Mutational analysis of a minibinder against a VOC family protein

The starting design is a 66-residue minibinder that sits across a helix and neighboring loops of its target, a VOC family protein from Enterobacteriaceae. Nothing described here has been made or assayed, and all structures and binding effects are computed.

Target sequence: MSLSLTGVDHIHVYVPDMALALGWYQNALGFTPVEKLRHWYDEGGPMTISNGGVALALFERPDKGQGHTVAFQVTGAGFIQAMAHLQQQKVPFTETDHRLTWSLYLSDPWGNPWEITTWDYREVAAALAAQPVYD

Starting design: MKLQAYLDSRRIKLLGQDSDGLFFAVKASKDDKVKNESDLEKLKKDDSYREFDNFNEAFQYLMKLK

Predicted starting complex, target first:
Amino acid sequence: MSLSLTGVDHIHVYVPDMALALGWYQNALGFTPVEKLRHWYDEGGPMTISNGGVALALFERPDKGQGHTVAFQVTGAGFIQAMAHLQQQKVPFTETDHRLTWSLYLSDPWGNPWEITTWDYREVAAALAAQPVYD
Amino acid sequence: MKLQAYLDSRRIKLLGQDSDGLFFAVKASKDDKVKNESDLEKLKKDDSYREFDNFNEAFQYLMKLK
């Protein structure tokens, strides 16, 4: 017999203040609350937030430390949009060419590390390179 | 253009974005709500009120308030 996983359901994130975290994750990374699950937070559990198919369970635990880096996957177009957004909003990040992938590295205000990764390597490489247009 | 705002749950602080797209941060009381421009005009009189053209600088200022 074997264990068959179908995906990552959610990721636990510890934050010191829920209202500030909701604001930061919405404005920096585009996550919004899953309102039908809000009763978990009302009962002392997590606030679930989502962006696309990705869910974070935010726990208000001011005495917990930062988590480990988790990488969100995006399309090549999504990577370019994410980079432009972070630049426009002056959210600090590091962009890295991993030769098969491109990554953006950043942290939330409390030191929780995140990575945004795309496997659409050639699309991003072309978009970042200046190309002459002769028409 | 619509206002939006976030309150610090432990320290009464407000971050929002006004109808012109500028971010603002200010100390506020529990009873302060920002639903329209006239609510915002009251908050602008507070000595802690500041405006920013980007999210991160507004958020960093908000974190430093008391």
């Amino acid at each position: 017999m074997s264990l068959s996983l179908t995906g990552v359901d959610h990721i636990h994130v510890y934050v010191p203040d829920m209202a500030l975290a909701l604001g930061w994750y919405q404005n920096a990374l585009g996550f919004t609350p899953v309102e039908k699950l809000r009763h978990w937070y009302d009962e002392g559990g997590p606030m679930t937030i989502s962006n696309g198919g990705v869910a974070l369970a935010l726990f208000e635990r001011p005495d917990k430390g930062q988590g480990h880096t988790v990488a969100f996957q995006v399309t090549g177009a999504g990577f370019i949009q994410a980079m432009a957004h972070l630049q426009q909003q002056k959210v600090p990040f590091t962009e890295t060419d991993h030769r098969l992938t491109w990554s953006l590295y950043l942290s939330d205000p409390w030191g929780n590390p995140w990575e945004i990764t795309t496997w659409d390597y050639r699309e991003v490489a072309a978009a970042l390179a200046a190309q002459p247009v002769y028409d | 253009m619509k206002l939006q705002a976030y309150l610090d749950s432990r320290r009464i602080k407000l971050l929002g974005q006004d109808s012109d797209g500028l971010f603002f941060a200010v100390k506020a009381s529990k009873d302060d709500k920002v639903k329209n421009e006239s609510d915002l005009e009251k908050l602008k009189k507070d000595d802690s009120y500041r405006e920013f053209d980007n999210f991160n600088e507004a958020f960093q200022y908000l974190m430093k308030l008391k």

The binder's first strand runs along the target helix, with Y6 against target G23 and N27 and D8 against target L20. In the following loop, S9 and R10 engage target D17. From the binder's second helix, F55 and F59 flank target W24, N56 bonds to the target backbone at Q89 and K90, and M63 rests on target W110. Each step mutates the working design, the best so far, and is compared with it.

Step 1. S9P and N36D on the binder: predicted binding is sharply down, and no reliable pose emerges. Loop residue S9 hydrogen-bonds to target D17, whereas N36 has no consistent contact. Proline lacks both a hydroxyl and a backbone NH, which may cost this attachment, although the mutations are not tested separately.

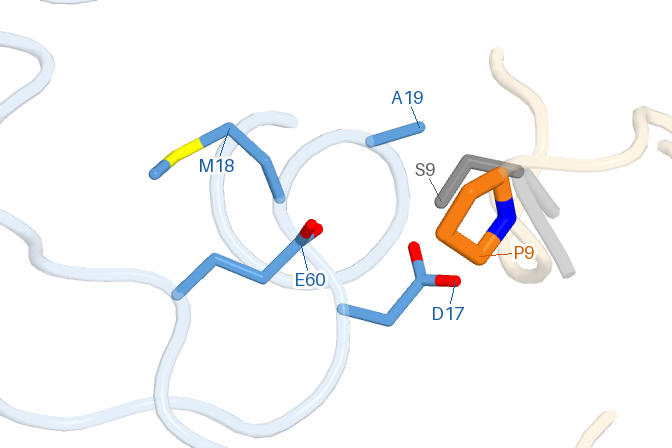
S9P near target D17 and E60, with the variant overlaid on the earlier pose (old side chain gray, new orange, target residues blue). Each close-up shows one of several predicted models, with close polar atoms joined by dashes; a bond that most other predictions lack is treated as absent in the text.

Step 2. For R10L with F23L, predicted binding is much lower, and the binder cannot be placed with confidence. Leucine cannot reproduce the salt bridge from R10 to target D17 or its side-chain hydrogen bonding, and it offers target Q89 less surface than F23 of the third strand. Either loss could matter.

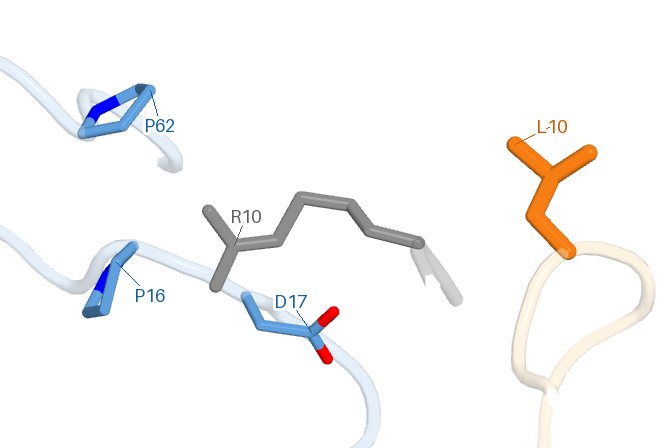
R10L beside target P16, D17 and P62, with the variant overlaid on the earlier pose.

Step 3. If Y6S and F55S were made, binding would probably be severely compromised, as the model finds no dependable pose. Y6 covers target G23 and bonds to N27, while F55 lies against target W24, N27 and Q89. Serines presumably leave both surfaces uncovered.

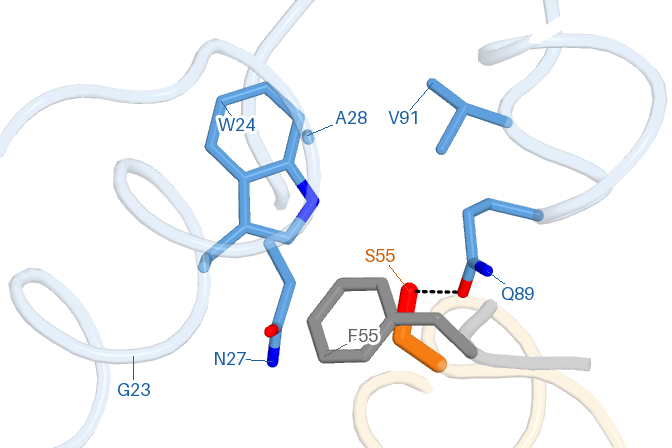
F55S among target W24, N27, A28 and Q89.

Step 4. The variant carrying R10N and F59Y is predicted to be a greatly impaired binder. N10 retains none of the arginine's contacts with target P16 and D17. Y59 stays against target L20 and P109, but leaves W24 and hydrogen-bonds to W110 instead of packing there. The pose shifts, bringing binder L3 and A5 onto the target helix while contacts from Y6, D8 and S9 disappear.

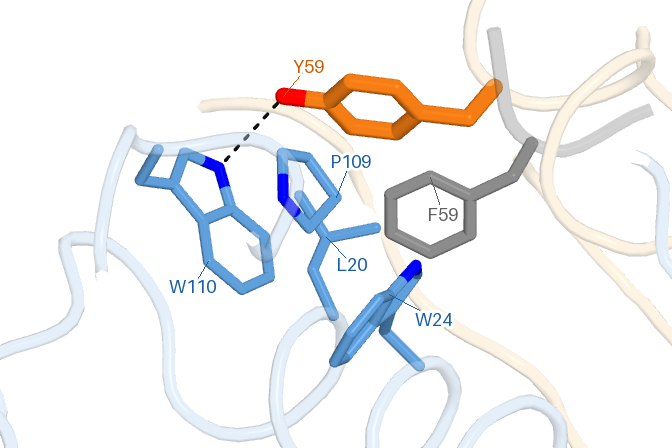
F59Y with target L20, W24, P109 and W110.

Step 5. In the L7M, F23K variant, modelled recognition of the target is far poorer, with no trustworthy pose. L7 of the first strand only grazes target A19 and L20. Lysine at 23 replaces a ring that meets target Q89 with a flexible, charged chain, which might disturb the interface or the binder's own packing.

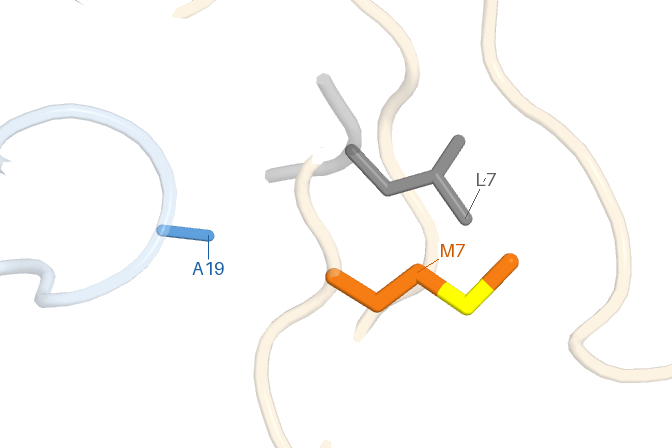
L7M next to target A19.

Step 6. Y6V and R10F on the binder: predicted binding is far down, and the pose is uncertain. Valine cannot make the hydrogen bond from Y6 to target N27, and phenylalanine cannot pair with the charge of target D17. Both losses plausibly contribute.

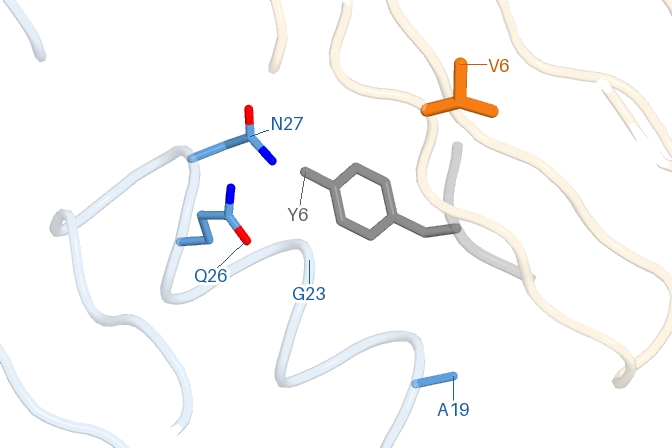
Y6V near target G23, Q26 and N27, with the variant overlaid on the earlier pose.

Step 7. For R11S with L15F, predicted binding is higher, and both mutations enter the working design. Neither residue at loop position 11 holds a steady contact. F15, on the second strand, just reaches target N27, and binder S9 gains a hydrogen bond to target E60. These modest changes do not establish which mutation helps.

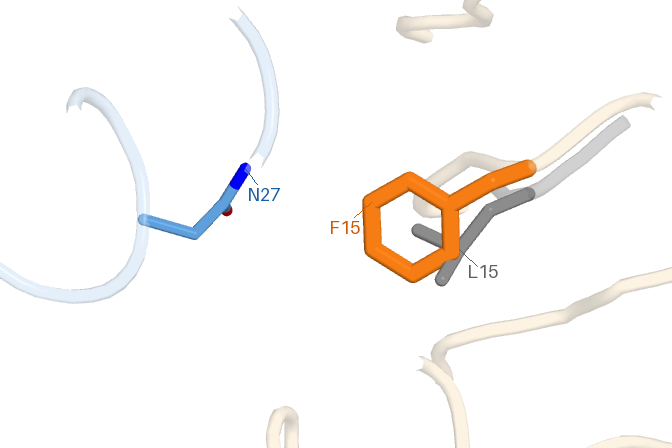
L15F beside target N27.

Step 8. If N54S and N56S were made, binding would probably be badly compromised, since no convincing pose remains. N54 lies against target Q89 and K90, and N56 bonds to their backbone while contacting K90 and V91. Serine keeps the main-chain groups but may be too short to preserve the side-chain fit.

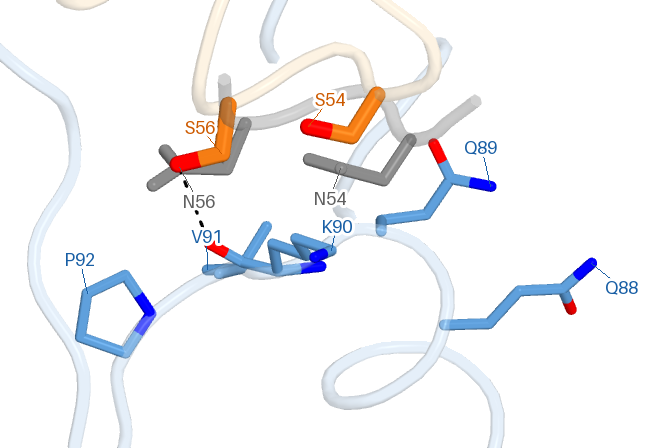
N54S and N56S along target Q89, K90 and V91.

Step 9. The S9H, Q17N variant is modelled as an impaired binder. H9 loses the serine's hydrogen bonds to target D17 and E60, and N17 gives up a marginal contact with target N27. Binder Y6 also loses a bond to target Q26, and D8 leaves target L20, suggesting that the first strand loosens.

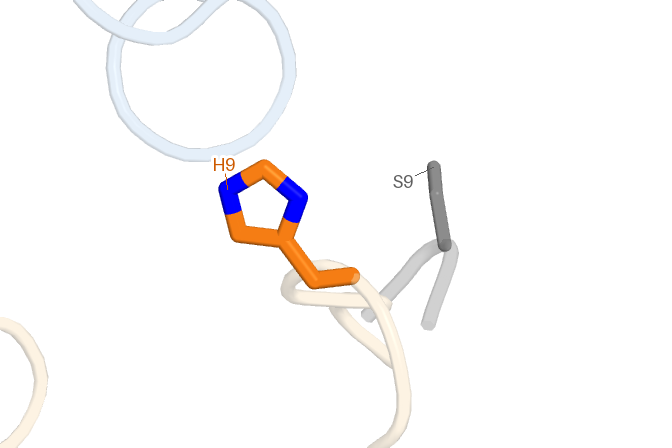
S9H, with the old binder overlaid on the new pose and no target residue near enough to draw.

Step 10. In the F55H, F59Y variant, predicted recognition is much poorer, and no pose is well supported. The phenylalanines cover a largely nonpolar target surface that includes L20, W24, A28 and P109. Both replacements add polar atoms that are probably costly to bury, consistent with step 4, although neither is tested alone.

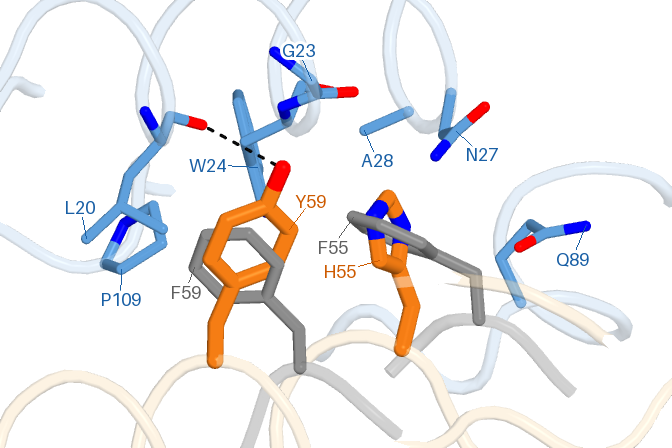
F55H and F59Y with target L20, W24, N27, Q89 and P109.

Step 11. N54Q and L62W on the binder: computed binding is steeply down, without a reliable pose. Glutamine lengthens the side chain facing target Q89 and K90, and tryptophan greatly enlarges the helix residue resting on target L20. Crowding at either site is a possible cause.

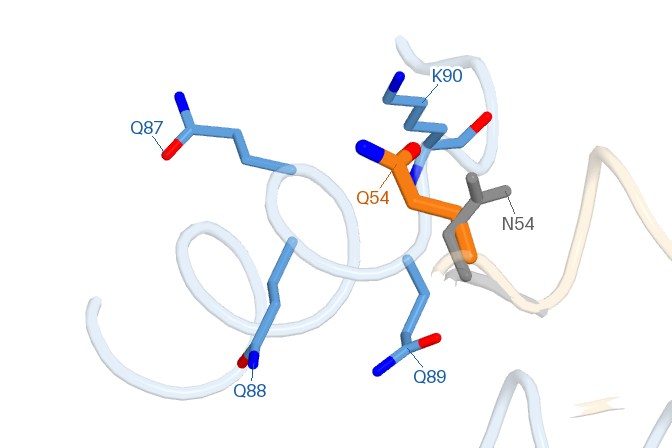
N54Q near target Q88, Q89 and K90, with the variant overlaid on the earlier pose.

Step 12. For D8S with N54V, predicted binding is higher, and the pair is carried forward. D8 places a negative charge close to target D17, whereas S8 hydrogen-bonds to that residue and still contacts L20, which likely turns repulsion into attraction. V54 meets target Q89 and K90 with a nonpolar side chain. Binder S9 releases target D17 and E60, while R10 gains contacts with target P16 and D17 and Y6 with target A19. The share due to each mutation is unresolved.

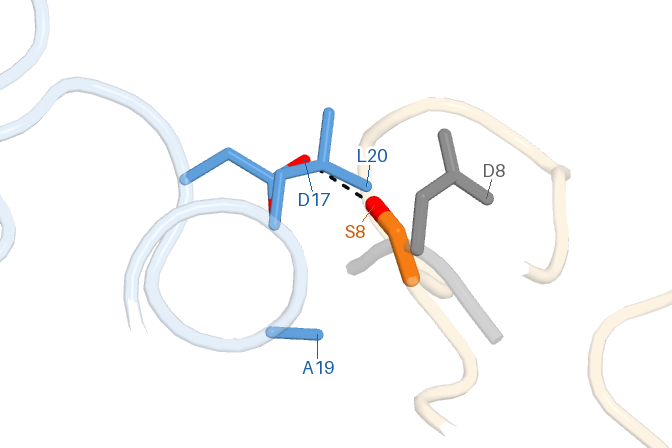
D8S with target D17, A19 and L20.

Step 13. If R10K and V54T were made, binding would probably be compromised. R10 by now forms its salt bridge with target E60. Lysine keeps this and the bond to the target P16 backbone, but loses the packing against D17 and E60. T54 has the same partners as valine, yet neighboring F55 loses target A28 and V91. New contacts from binder F15 and E57 apparently do not compensate.

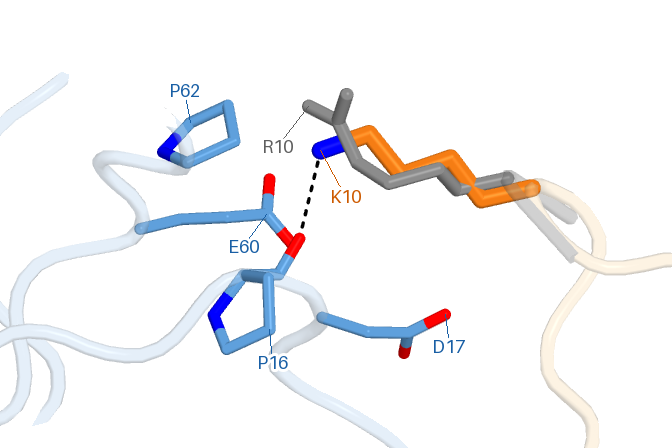
R10K with target P16, D17 and E60.

Step 14. The variant with L7R and M63S is expected to be a severely impaired binder. Position 7 only brushes target A19 with either side chain. S63 gives up the methionine's contact with target W110 and scarcely reaches L20, so it may be too small for this nonpolar patch. Binder S8, R10 and S11 also lose contacts with target L20 or D17, to which either mutation could contribute.

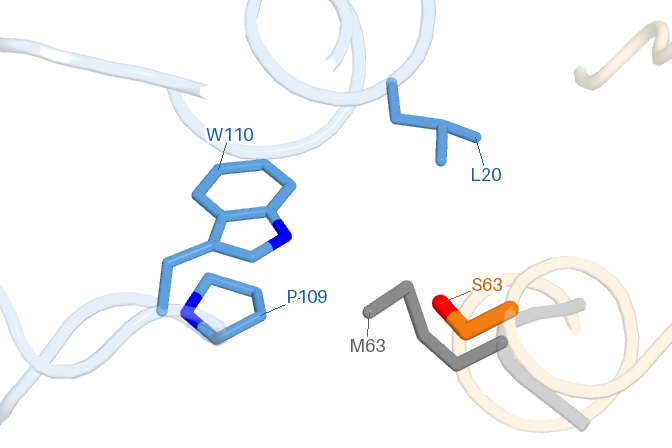
M63S near target L20, P109 and W110.

Step 15. In the S9P, S11R variant, predicted recognition is far poorer. In the working design S11 hydrogen-bonds to target D17, which the restored arginine only skims. Position 9 has no steady contact before or after, though proline could distort the loop. Binder R10 also loses its packing on target D17, and Y6 leaves target A19.

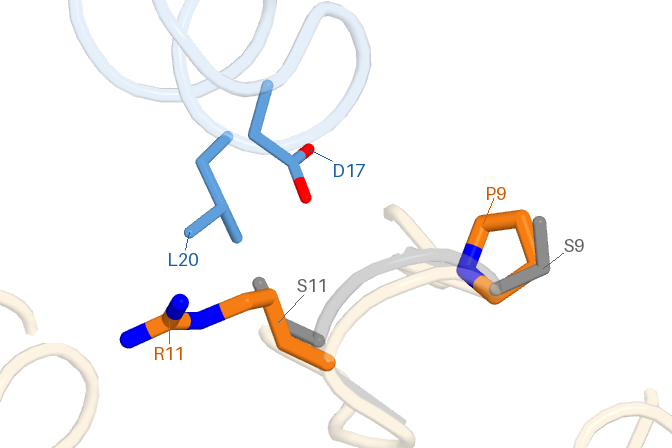
S9P and S11R near target D17 and L20.

Step 16. S8D and S11R on the binder: predicted binding is sharply down. These reversions remove both serines' hydrogen bonds to target D17 and put a like charge back beside it. Binder S9 bonds to that aspartate again, but R10 loses contacts with target P16, D17 and E60. The result supports the serines as a pair without separating them.

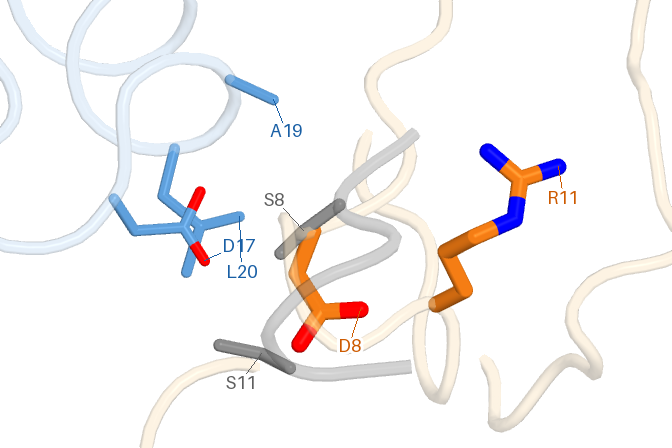
S8D and S11R with target D17, A19 and L20.

Step 17. For F23Y with M63L, predicted binding is higher, and both join the working design. Y23 lies against target N27, as F23 does by this stage. L63 packs against target P109 in place of W110, while binder F59 gains contact with W110. Leucine may let the helix fit this nonpolar patch more closely, but its effect is not isolated.

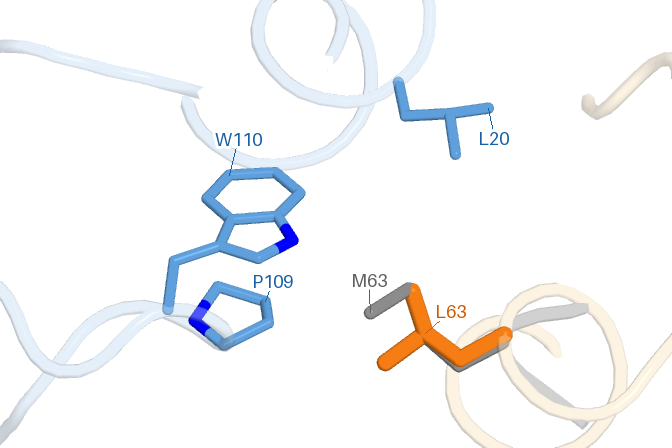
M63L with target L20, P109 and W110.

Step 18. If R10K and V54T were made in this newer background, binding would probably be compromised. K10 again keeps its polar links to target P16 and E60 but lacks the arginine's packing, which may depend on the flat guanidinium group. T54 stays against target Q89 and K90. Binder E57 gains contact with target K90, while F15 and Y23 lose target G23 and N27, respectively.

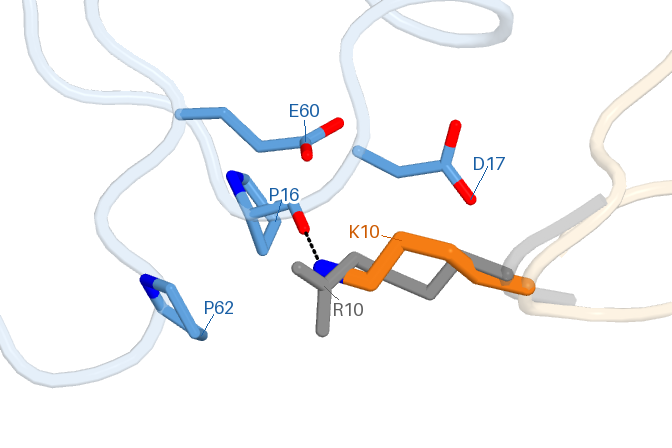
R10K beside target P16, D17, E60 and P62.

Step 19. The S38A, V54T variant is predicted to be an impaired binder. Position 38, in the first helix, has no steady target contact in either form, and T54 retains the valine's partners. As in step 18, F15 and Y23 leave the target helix and E57 meets target K90; here Y23 moves to target Q89. Threonine's hydroxyl may alter how the binder sits, a reading that fits all the V54T variants, though each carries another mutation.

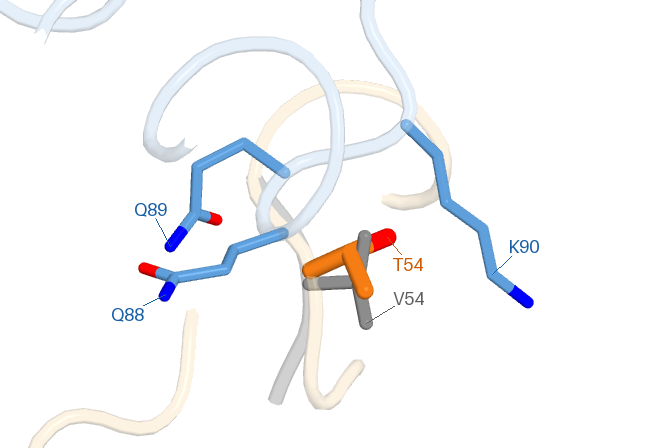
V54T beside target Q88, Q89 and K90.

The best design overall comes from step 17. It carries D8S, R11S, L15F, F23Y, N54V and M63L, has a confidently modelled interface, and is predicted to bind far better than the starting design.

Final design: MKLQAYLSSRSIKLFGQDSDGLYFAVKASKDDKVKNESDLEKLKKDDSYREFDVFNEAFQYLLKLK

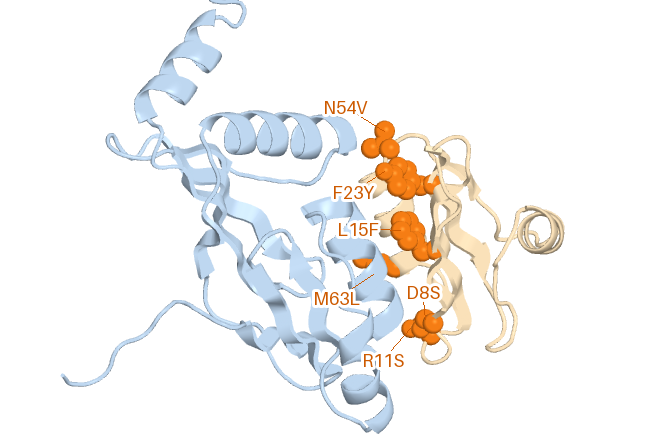
The final complex, with the target pale blue, the binder pale orange and side chains that differ from the start as orange spheres.

For this target, the predictions favor a nonpolar center bordered by hydrogen bonds. Binder F55 and F59 flank target W24, with L62 and L63 covering target L20 and P109. Along the target helix, aromatic residues at binder positions 6, 15 and 23 cover G23 and N27, and Q4 and Y6 bond to target Q26. At one edge, binder V54 and N56 hold the target's Q89 to V91 segment through packing and backbone hydrogen bonds, with E57 pairing with target K90. At the other, the acidic target residues D17 and E60 are best met by serines at binder positions 8 and 11 and arginine at 10.

The predictions disfavor a negative charge at binder position 8, proline at 9, replacement of R10 even by lysine, and arginine at 11. They also disfavor smaller side chains at 6 and 56, leucine or lysine at 23, threonine at 54, more polar residues at 55, 59 and 63, and a bulky ring at 62. Because every step combines two mutations, these preferences for individual positions remain inferences.